Client: The target is small nuclear ribonucleoprotein E: MSSKQTKQTNLPPINLIFKFLQQSSVVTIWLYEQTQSRIQGKIRGFDEFMNIVIDDAVELSNGKKSELGRILLKGDNITLISSLDV

The starting binder is a nanobody, numbered sequentially along its chain: QVQLQESGGGLVQAGGSLRLSCAASGRTESVRLMGWFRQAPGKEREFVAAVFRSGGSTYYADSVKGRFTISRDNAKNTVFLQMNSLKPEDTAVYYCAGTDSTFFIYNPGEADYWGKGTQVTVSS

Predicted complex (target, then binder):
């Protein structure tokens, strides 16, 4: 929903990705220009350019779920990452 | 083809400081991430800190954040761990680790290279 709380001013974005990895959080990731779909999974790794490897990835689109396995998401295509405990 | 050698461990009183060094040799240009793990007696090896070769981003376990500082000298292929405000709970063998991969080495099984370890003992 609204993300007006993007004012986490002292936390570099890559450190949030690290925190999700440490906690084994299931993350939800929205991609550039894909308004009806999102990727869910656990972060296995990342690099200094915010490219992210997701394990057990699934795509959720229009009520459909597609299992993707392990995928690499290029940082340039990521618009939002959130931690959802469900 | 990459060798890691730690130094700087020892015995120190609680509240004291130590600085660990890890020198890398061999085909070091392929090592994108270096860091430190530690293993206390009877416990599993756990992540302490890491730094990427490019960009210099640093990452710390919550238990050491604010007390330990990792840094890297790429010209000397050396990583340092400055450990301040040491506690008895920091007593462990400290291992330098590195990886060629693009993945962050948070879990020990993902590291490609390991040092032999250096003992840090913090007495109360």

Consultant: All structures and outcomes here are computed predictions, with no lab measurement behind them.

Client: Does F52I+E110F leave the target bound more firmly than the starting nanobody does?

Consultant: No, less firmly, by prediction. In the starting binder, F52 in CDR2 rests against target F46, D47 and E48, while E110 in CDR3 forms a salt bridge with target R44. The mutant has no reliable pose. Losing either the ring or the charge could be responsible.

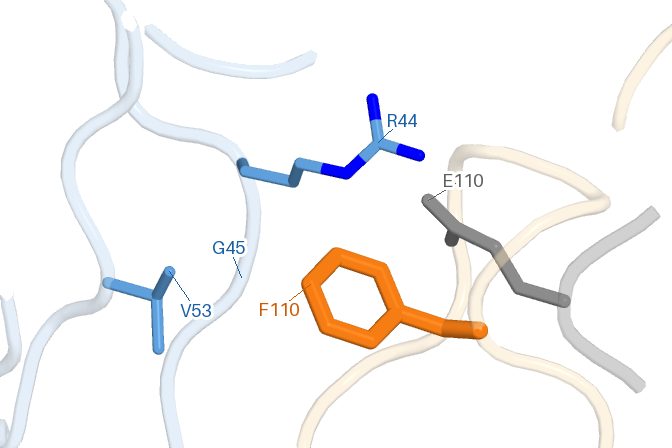
Binder substitution E110F is shown with the old side chain in gray, the new one in orange, and target R44, G45 and V53 in blue. In every panel, a dashed line is a polar contact in that particular model; the discussion ignores those that don't recur across predictions.

Client: Does S54Q+E110D favour binding or disfavour it?

Consultant: Neither, the predictions suggest, so the starting design stays. Binder S54 in CDR2 hydrogen-bonds to target E48, whereas the longer glutamine finds no lasting partner. Aspartate at 110 retains the negative charge and the salt bridge to target R44.

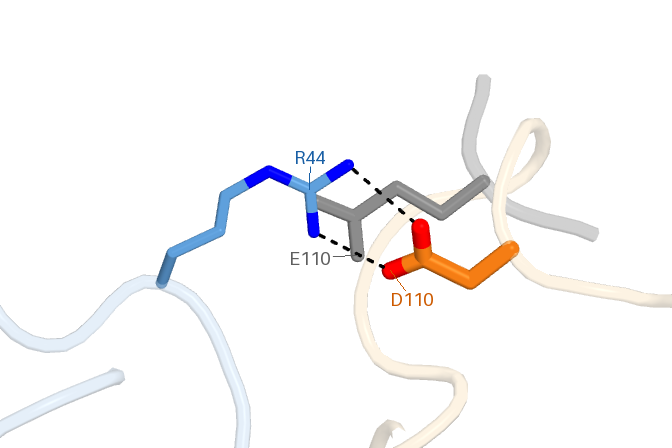
Binder substitution E110D is shown with target R44.

Client: How would you describe the impact of F104L on binding?

Consultant: Positive, as modelled, making this the best design so far. Like phenylalanine, leucine at this CDR3 position touches target F18 and F46 and shares a backbone hydrogen bond with F46. Elsewhere, binder T102 gains packing and a hydrogen bond with target D47, and binder E110 gains a salt bridge to target R70. Binder R32 loses its bridge to target E48, and binder Y59 leaves target I14. The smaller hydrophobic side chain may let the loops settle differently.

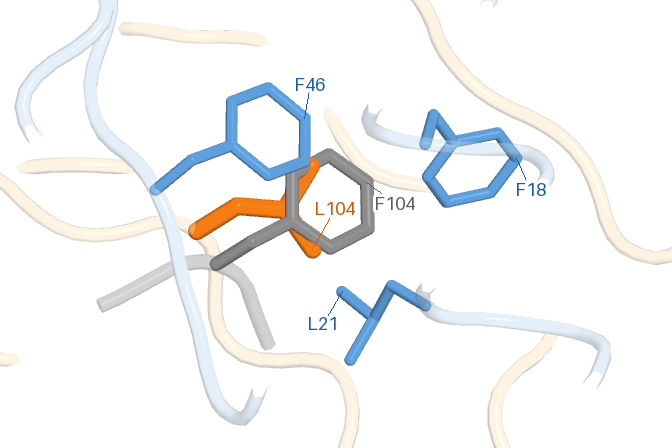
Binder substitution F104L is shown with target F18, L21 and F46.

Client: With F104L carried forward, is S54R neutral for binding?

Consultant: No, it's predicted to be detrimental. Serine hydrogen-bonds to target E48, and with arginine the binder cannot be placed reliably. A positive charge looks attractive beside glutamate, but arginine may be too long for this spot.

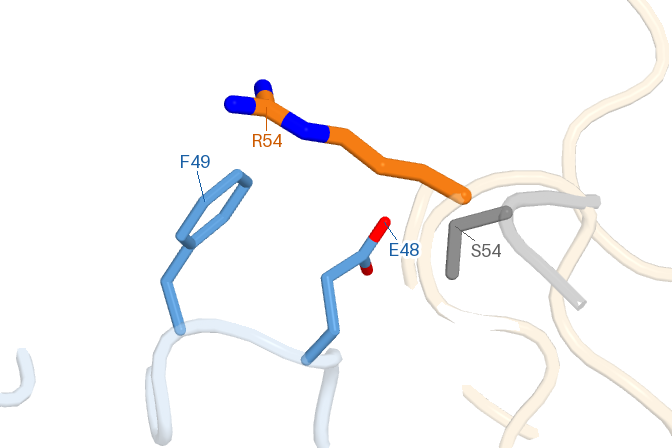
Binder substitution S54R is shown with target E48 and F49.

Client: What does S30G+S54R do to affinity for the target?

Consultant: It reduces predicted affinity. Binder S30 in CDR1 has no stable target contact to lose, but the serine bonded to target E48 is replaced again, and the pose is uncertain. S54R is unfavourable alone, so it could account for this.

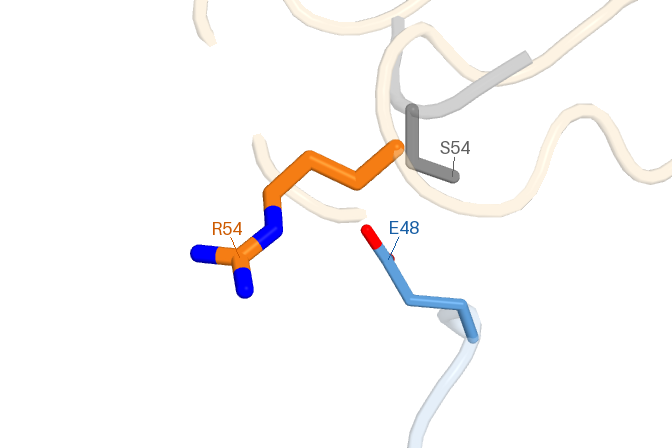
Binder substitution S54R is shown with target E48.

Client: Does E110D hold the target more firmly than the best design so far?

Consultant: No, far less firmly, by prediction. Binder E110 now lies against target R44 and pairs with target R70, and shortening it leaves no dependable pose. Aspartate is tolerated alongside S54Q in the starting design, so the arrangement with L104 may depend more on glutamate's reach.

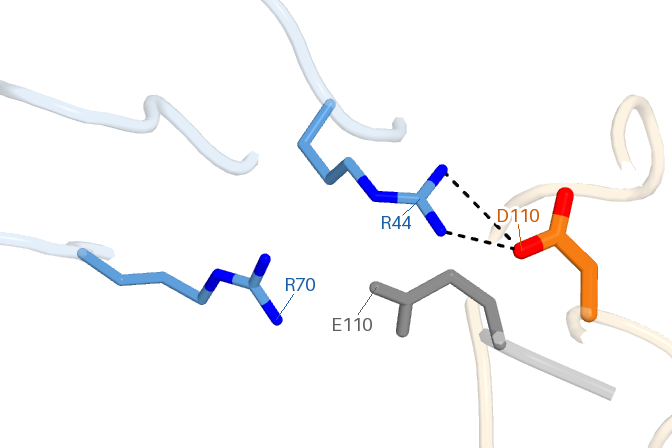
Binder substitution E110D is shown with target R44 and R70.

Client: Does N107R favour binding or disfavour it?

Consultant: It disfavours modelled binding. Binder N107 in CDR3 sits against target R44, and the mutant has no convincing placement. Arginine brings extra bulk and a like charge, which this version of the binder may accommodate poorly.

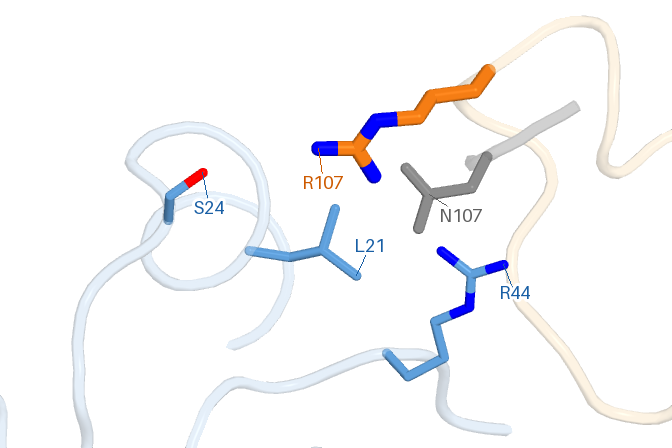
Binder substitution N107R is shown with target L21, S24 and R44.

Client: What impact does S54R+N107R have on binding?

Consultant: A strongly negative one is predicted. The serine bonded to target E48 and the asparagine against target R44 both become arginines, and no clear pose emerges. Each substitution is unfavourable alone, and their costs appear to accumulate.

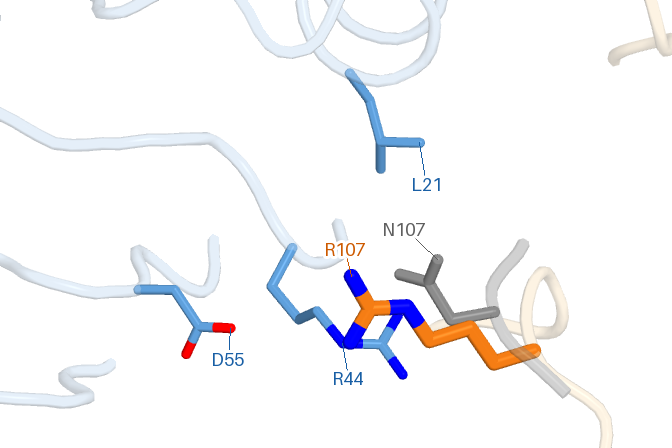
Binder substitution N107R is shown with target L21, R44 and D55.

Client: Is S54R+T102P a neutral change for binding?

Consultant: No, it's computed to be detrimental. Binder R54 only grazes target E48 and F49, without serine's hydrogen bond. In CDR3, proline keeps threonine's packing against target D47 but cannot donate its hydrogen bond. Binder R32 gains salt bridges to target D47 and E48, and binder Y59 regains target I14, apparently without making up the loss.

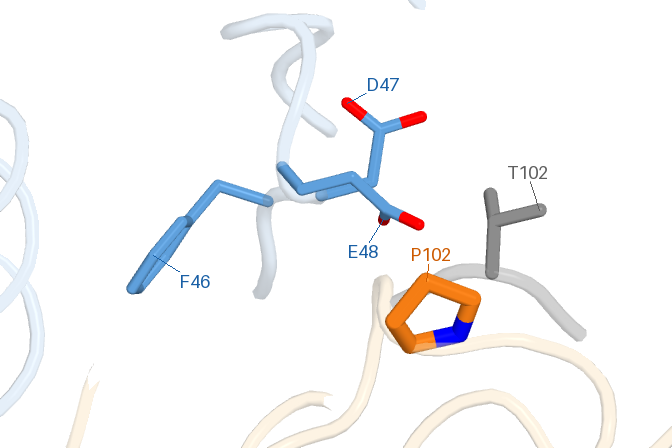
Binder substitution T102P is shown with target F46, D47 and E48.

Client: What does F52E do to affinity?

Consultant: It sharply reduces expected affinity. The ring covering target F46, D47 and E48 is gone, and no trustworthy pose remains. Glutamate probably sacrifices packing while bringing a negative charge up to two acidic residues.

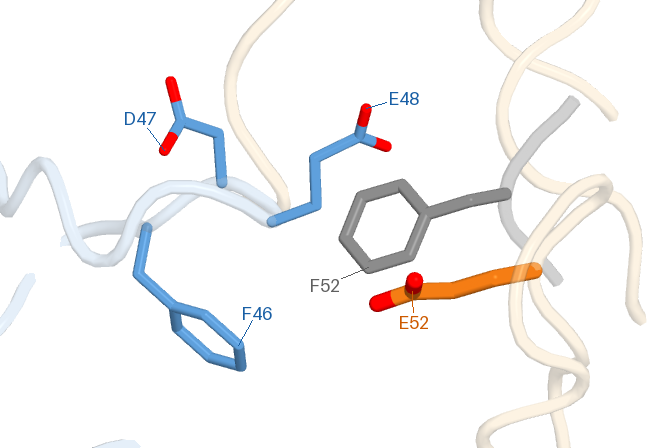
Binder substitution F52E is shown with target F46, D47 and E48.

Client: Does L33S+N107R leave the target more firmly bound?

Consultant: Yes, far more firmly in the prediction, and it becomes the best design so far. Binder R107 lies against target R44, as asparagine does, and adds a hydrogen bond to its backbone despite the like charges. Binder T102 loses its contacts with target D47, and binder E110 its bridge to target R70.

Position 33 in CDR1 has no persistent target contact as either leucine or serine. Yet N107R alone is unfavourable, so L33S seems to help indirectly, perhaps by changing how the loops sit. The contacts don't reveal how, and the effect of L33S alone is unknown.

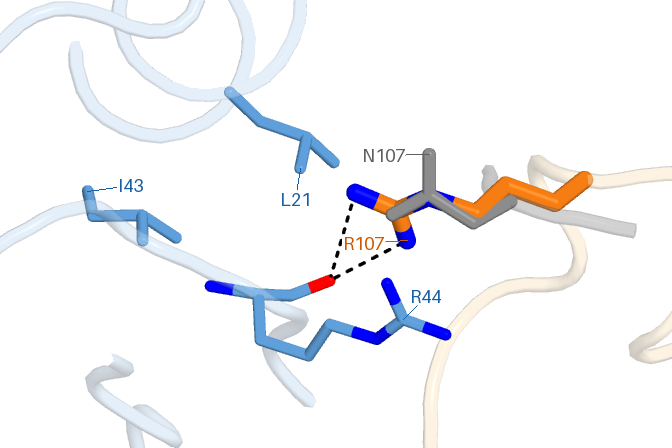
Binder substitution N107R is shown with target L21, I43 and R44.

Client: Building on L33S+F104L+N107R, does F52Y+F103K favour binding or disfavour it?

Consultant: It heavily disfavours predicted binding. Binder F52 meets target F46, D47 and E48, while F103 in CDR3 meets target F46, D47, V53 and L72. The mutant cannot be positioned with confidence. Lysine on that largely hydrophobic patch is a plausible cause, but tyrosine's added hydroxyl could also contribute.

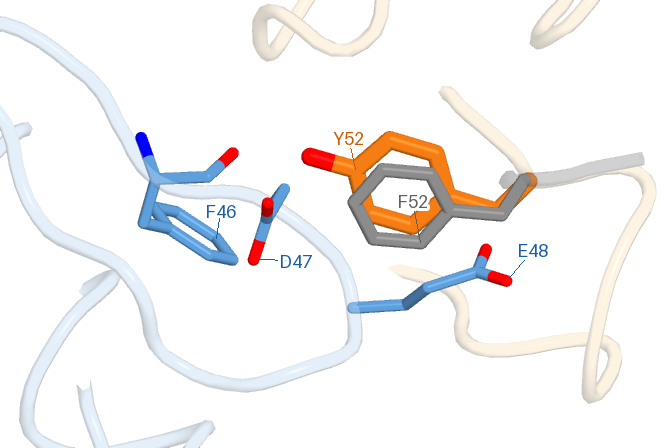
Binder substitution F52Y is overlaid on the earlier design's pose, with target F46, D47 and E48.

Client: How would you describe the impact of S54T+Y106R?

Consultant: Very negative for binding, as modelled. Binder Y106 in CDR3 lies on target F18 and L21, and binder S54 bonds to target E48; the mutant has no settled pose. Arginine probably suits those nonpolar neighbours poorly, though its effect can't be separated from that of threonine's extra methyl.

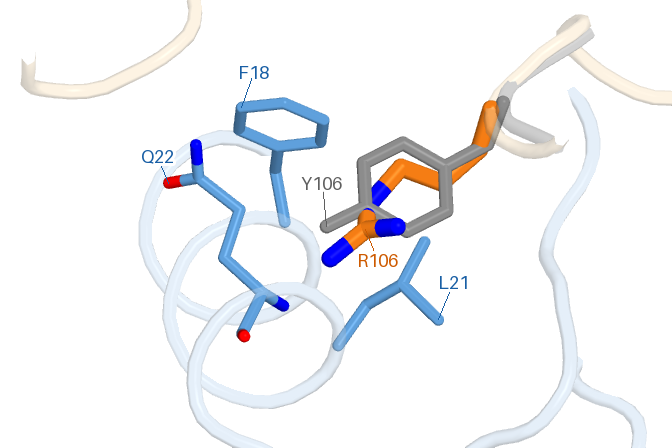
Binder substitution Y106R is overlaid on the earlier design's pose, with target F18, L21 and Q22.

Client: Is Y59Q neutral as far as binding goes?

Consultant: No, it's expected to be detrimental. Binder Y59 in CDR2 spans target I14, F18 and F46. Glutamine keeps only F18 of these and adds a hydrogen bond to target N15, while binder S57 picks up target I14. The new contacts seem a poor exchange for the broad ring.

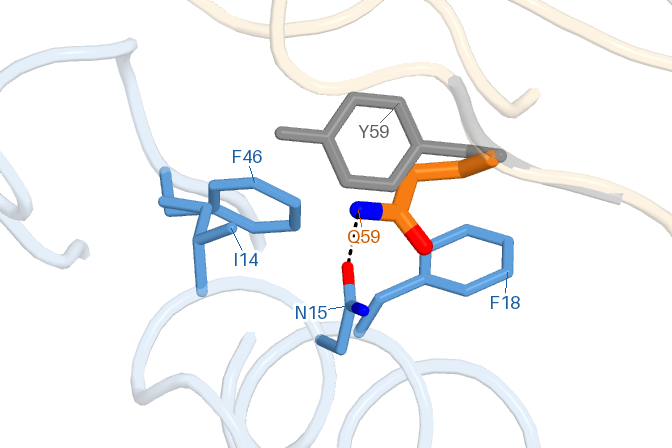
Binder substitution Y59Q is shown with target I14, N15, F18 and F46.

Client: What does S54A+Y59G do to affinity?

Consultant: It greatly reduces computed affinity. Alanine lacks serine's hydroxyl and only brushes target E48. Glycine leaves a glancing contact with target F18 in place of tyrosine's packing, and binder F103 loses target L72. Both substitutions strip away interactions, so either may contribute.

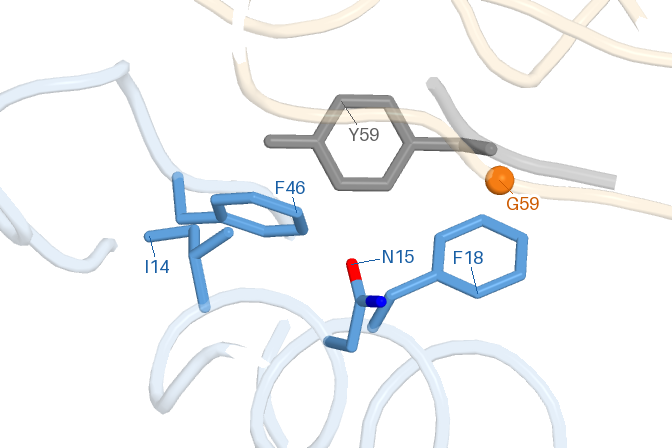
Binder substitution Y59G is shown with target I14, N15, F18 and F46.

Client: Does Y106W hold the target more firmly than the best design so far?

Consultant: No, much less firmly, by prediction. Tryptophan keeps tyrosine's contacts with target F18 and L21 and adds target Q22. However, binder framework residue Y60 loses its backbone hydrogen bond to Q22, and binder F103 and R107 lose their packing against target L72 and R44, respectively. The larger ring may push the rest of the interface out of place.

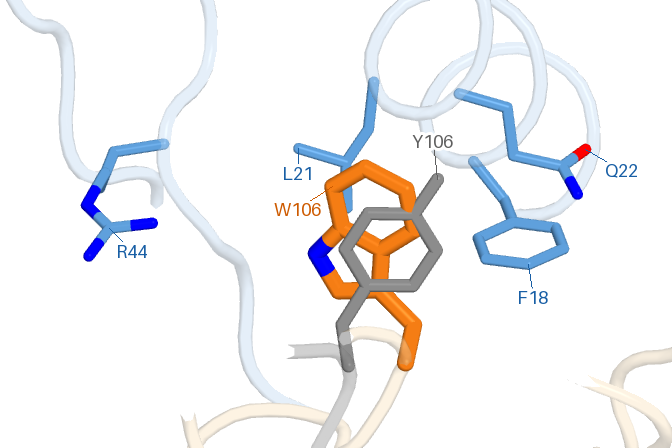
Binder substitution Y106W is shown with target F18, L21, Q22 and R44.

Client: Does F103I+R107L favour binding or disfavour it?

Consultant: It disfavours binding in the model. Binder I103 keeps target F46 and V53 and adds G45, but misses D47 and L72. Binder L107 scarcely reaches target R44, and its side chain cannot form arginine's hydrogen bond. Either loss could explain the decline.

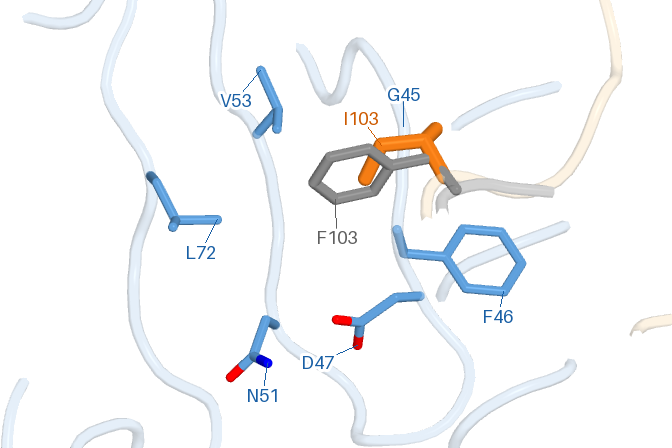
Binder substitution F103I is shown with target G45, F46, D47, N51, V53 and L72.

Client: What is the impact of R107E on binding?

Consultant: Negative, the prediction says. Glutamate might seem a natural partner for target R44, yet it makes only marginal contact, losing arginine's packing and its hydrogen bond to the target backbone. Reach and hydrogen-bond donation appear to matter more here than opposite charge.

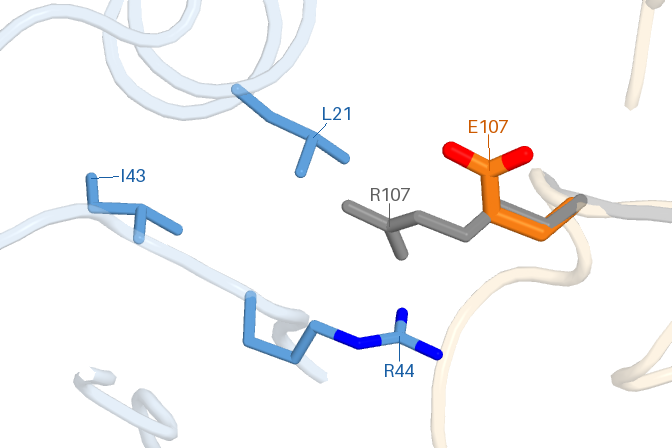
Binder substitution R107E is shown with target L21, I43 and R44.

Client: Is Y59N a neutral change?

Consultant: No, it's detrimental to predicted binding. Asparagine retains target F18 but gives up I14 and F46. Binder S57 picks up target I14, while binder F103 loses target L72. As with glutamine, an amide seems unable to replace the ring on this hydrophobic surface.

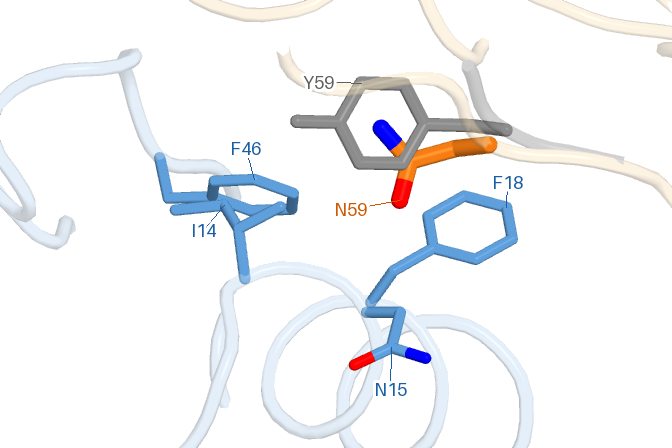
Binder substitution Y59N is shown with target I14, N15, F18 and F46.

Client: Which design is best overall?

Consultant: The one carrying L33S+F104L+N107R, with a confidently modelled interface and far better predicted binding than the start: QVQLQESGGGLVQAGGSLRLSCAASGRTESVRSMGWFRQAPGKEREFVAAVFRSGGSTYYADSVKGRFTISRDNAKNTVFLQMNSLKPEDTAVYYCAGTDSTFLIYRPGEADYWGKGTQVTVSS

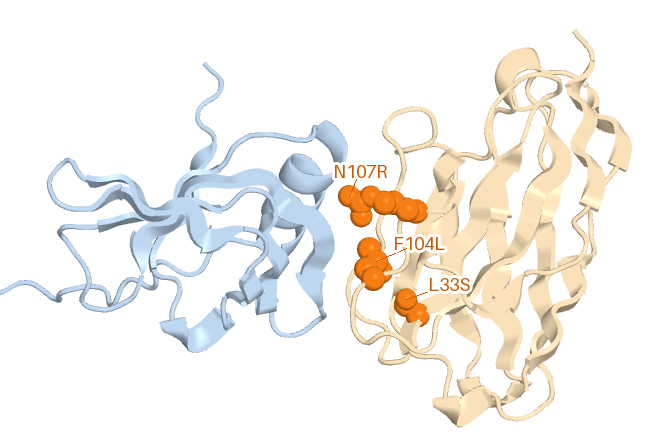
The whole final complex is shown with the target in pale blue, the binder in pale orange, and the side chains that differ from the start as orange spheres.

Client: What does this target want from a binder?

Consultant: The predictions favour closely fitted hydrophobic coverage of target I14, F18 and L21 on the helical side, and F46, V53 and L72 on the strands. In the binder, that means aromatic rings at F52, Y59, F103 and Y106, supported by framework F47 against target F18. At binder position 104, leucine is preferred to phenylalanine, keeping the backbone hydrogen bond to target F46.

Around that core, they favour a small hydrogen-bonding serine at binder position 54, facing target E48, and arginine at 107, reaching the backbone of target R44. That arginine is favoured with serine at binder position 33 but not with leucine, so the two belong together.

They argue against an acid at binder position 52, arginine at 54, amides at 59, the bulkier tryptophan at 106 and glutamate at 107. Positive charges at 103 and 106 also look risky, although that evidence comes only from paired substitutions. Avoid choosing a side chain just because the target has an opposite charge nearby, since size and reach appear to count for more.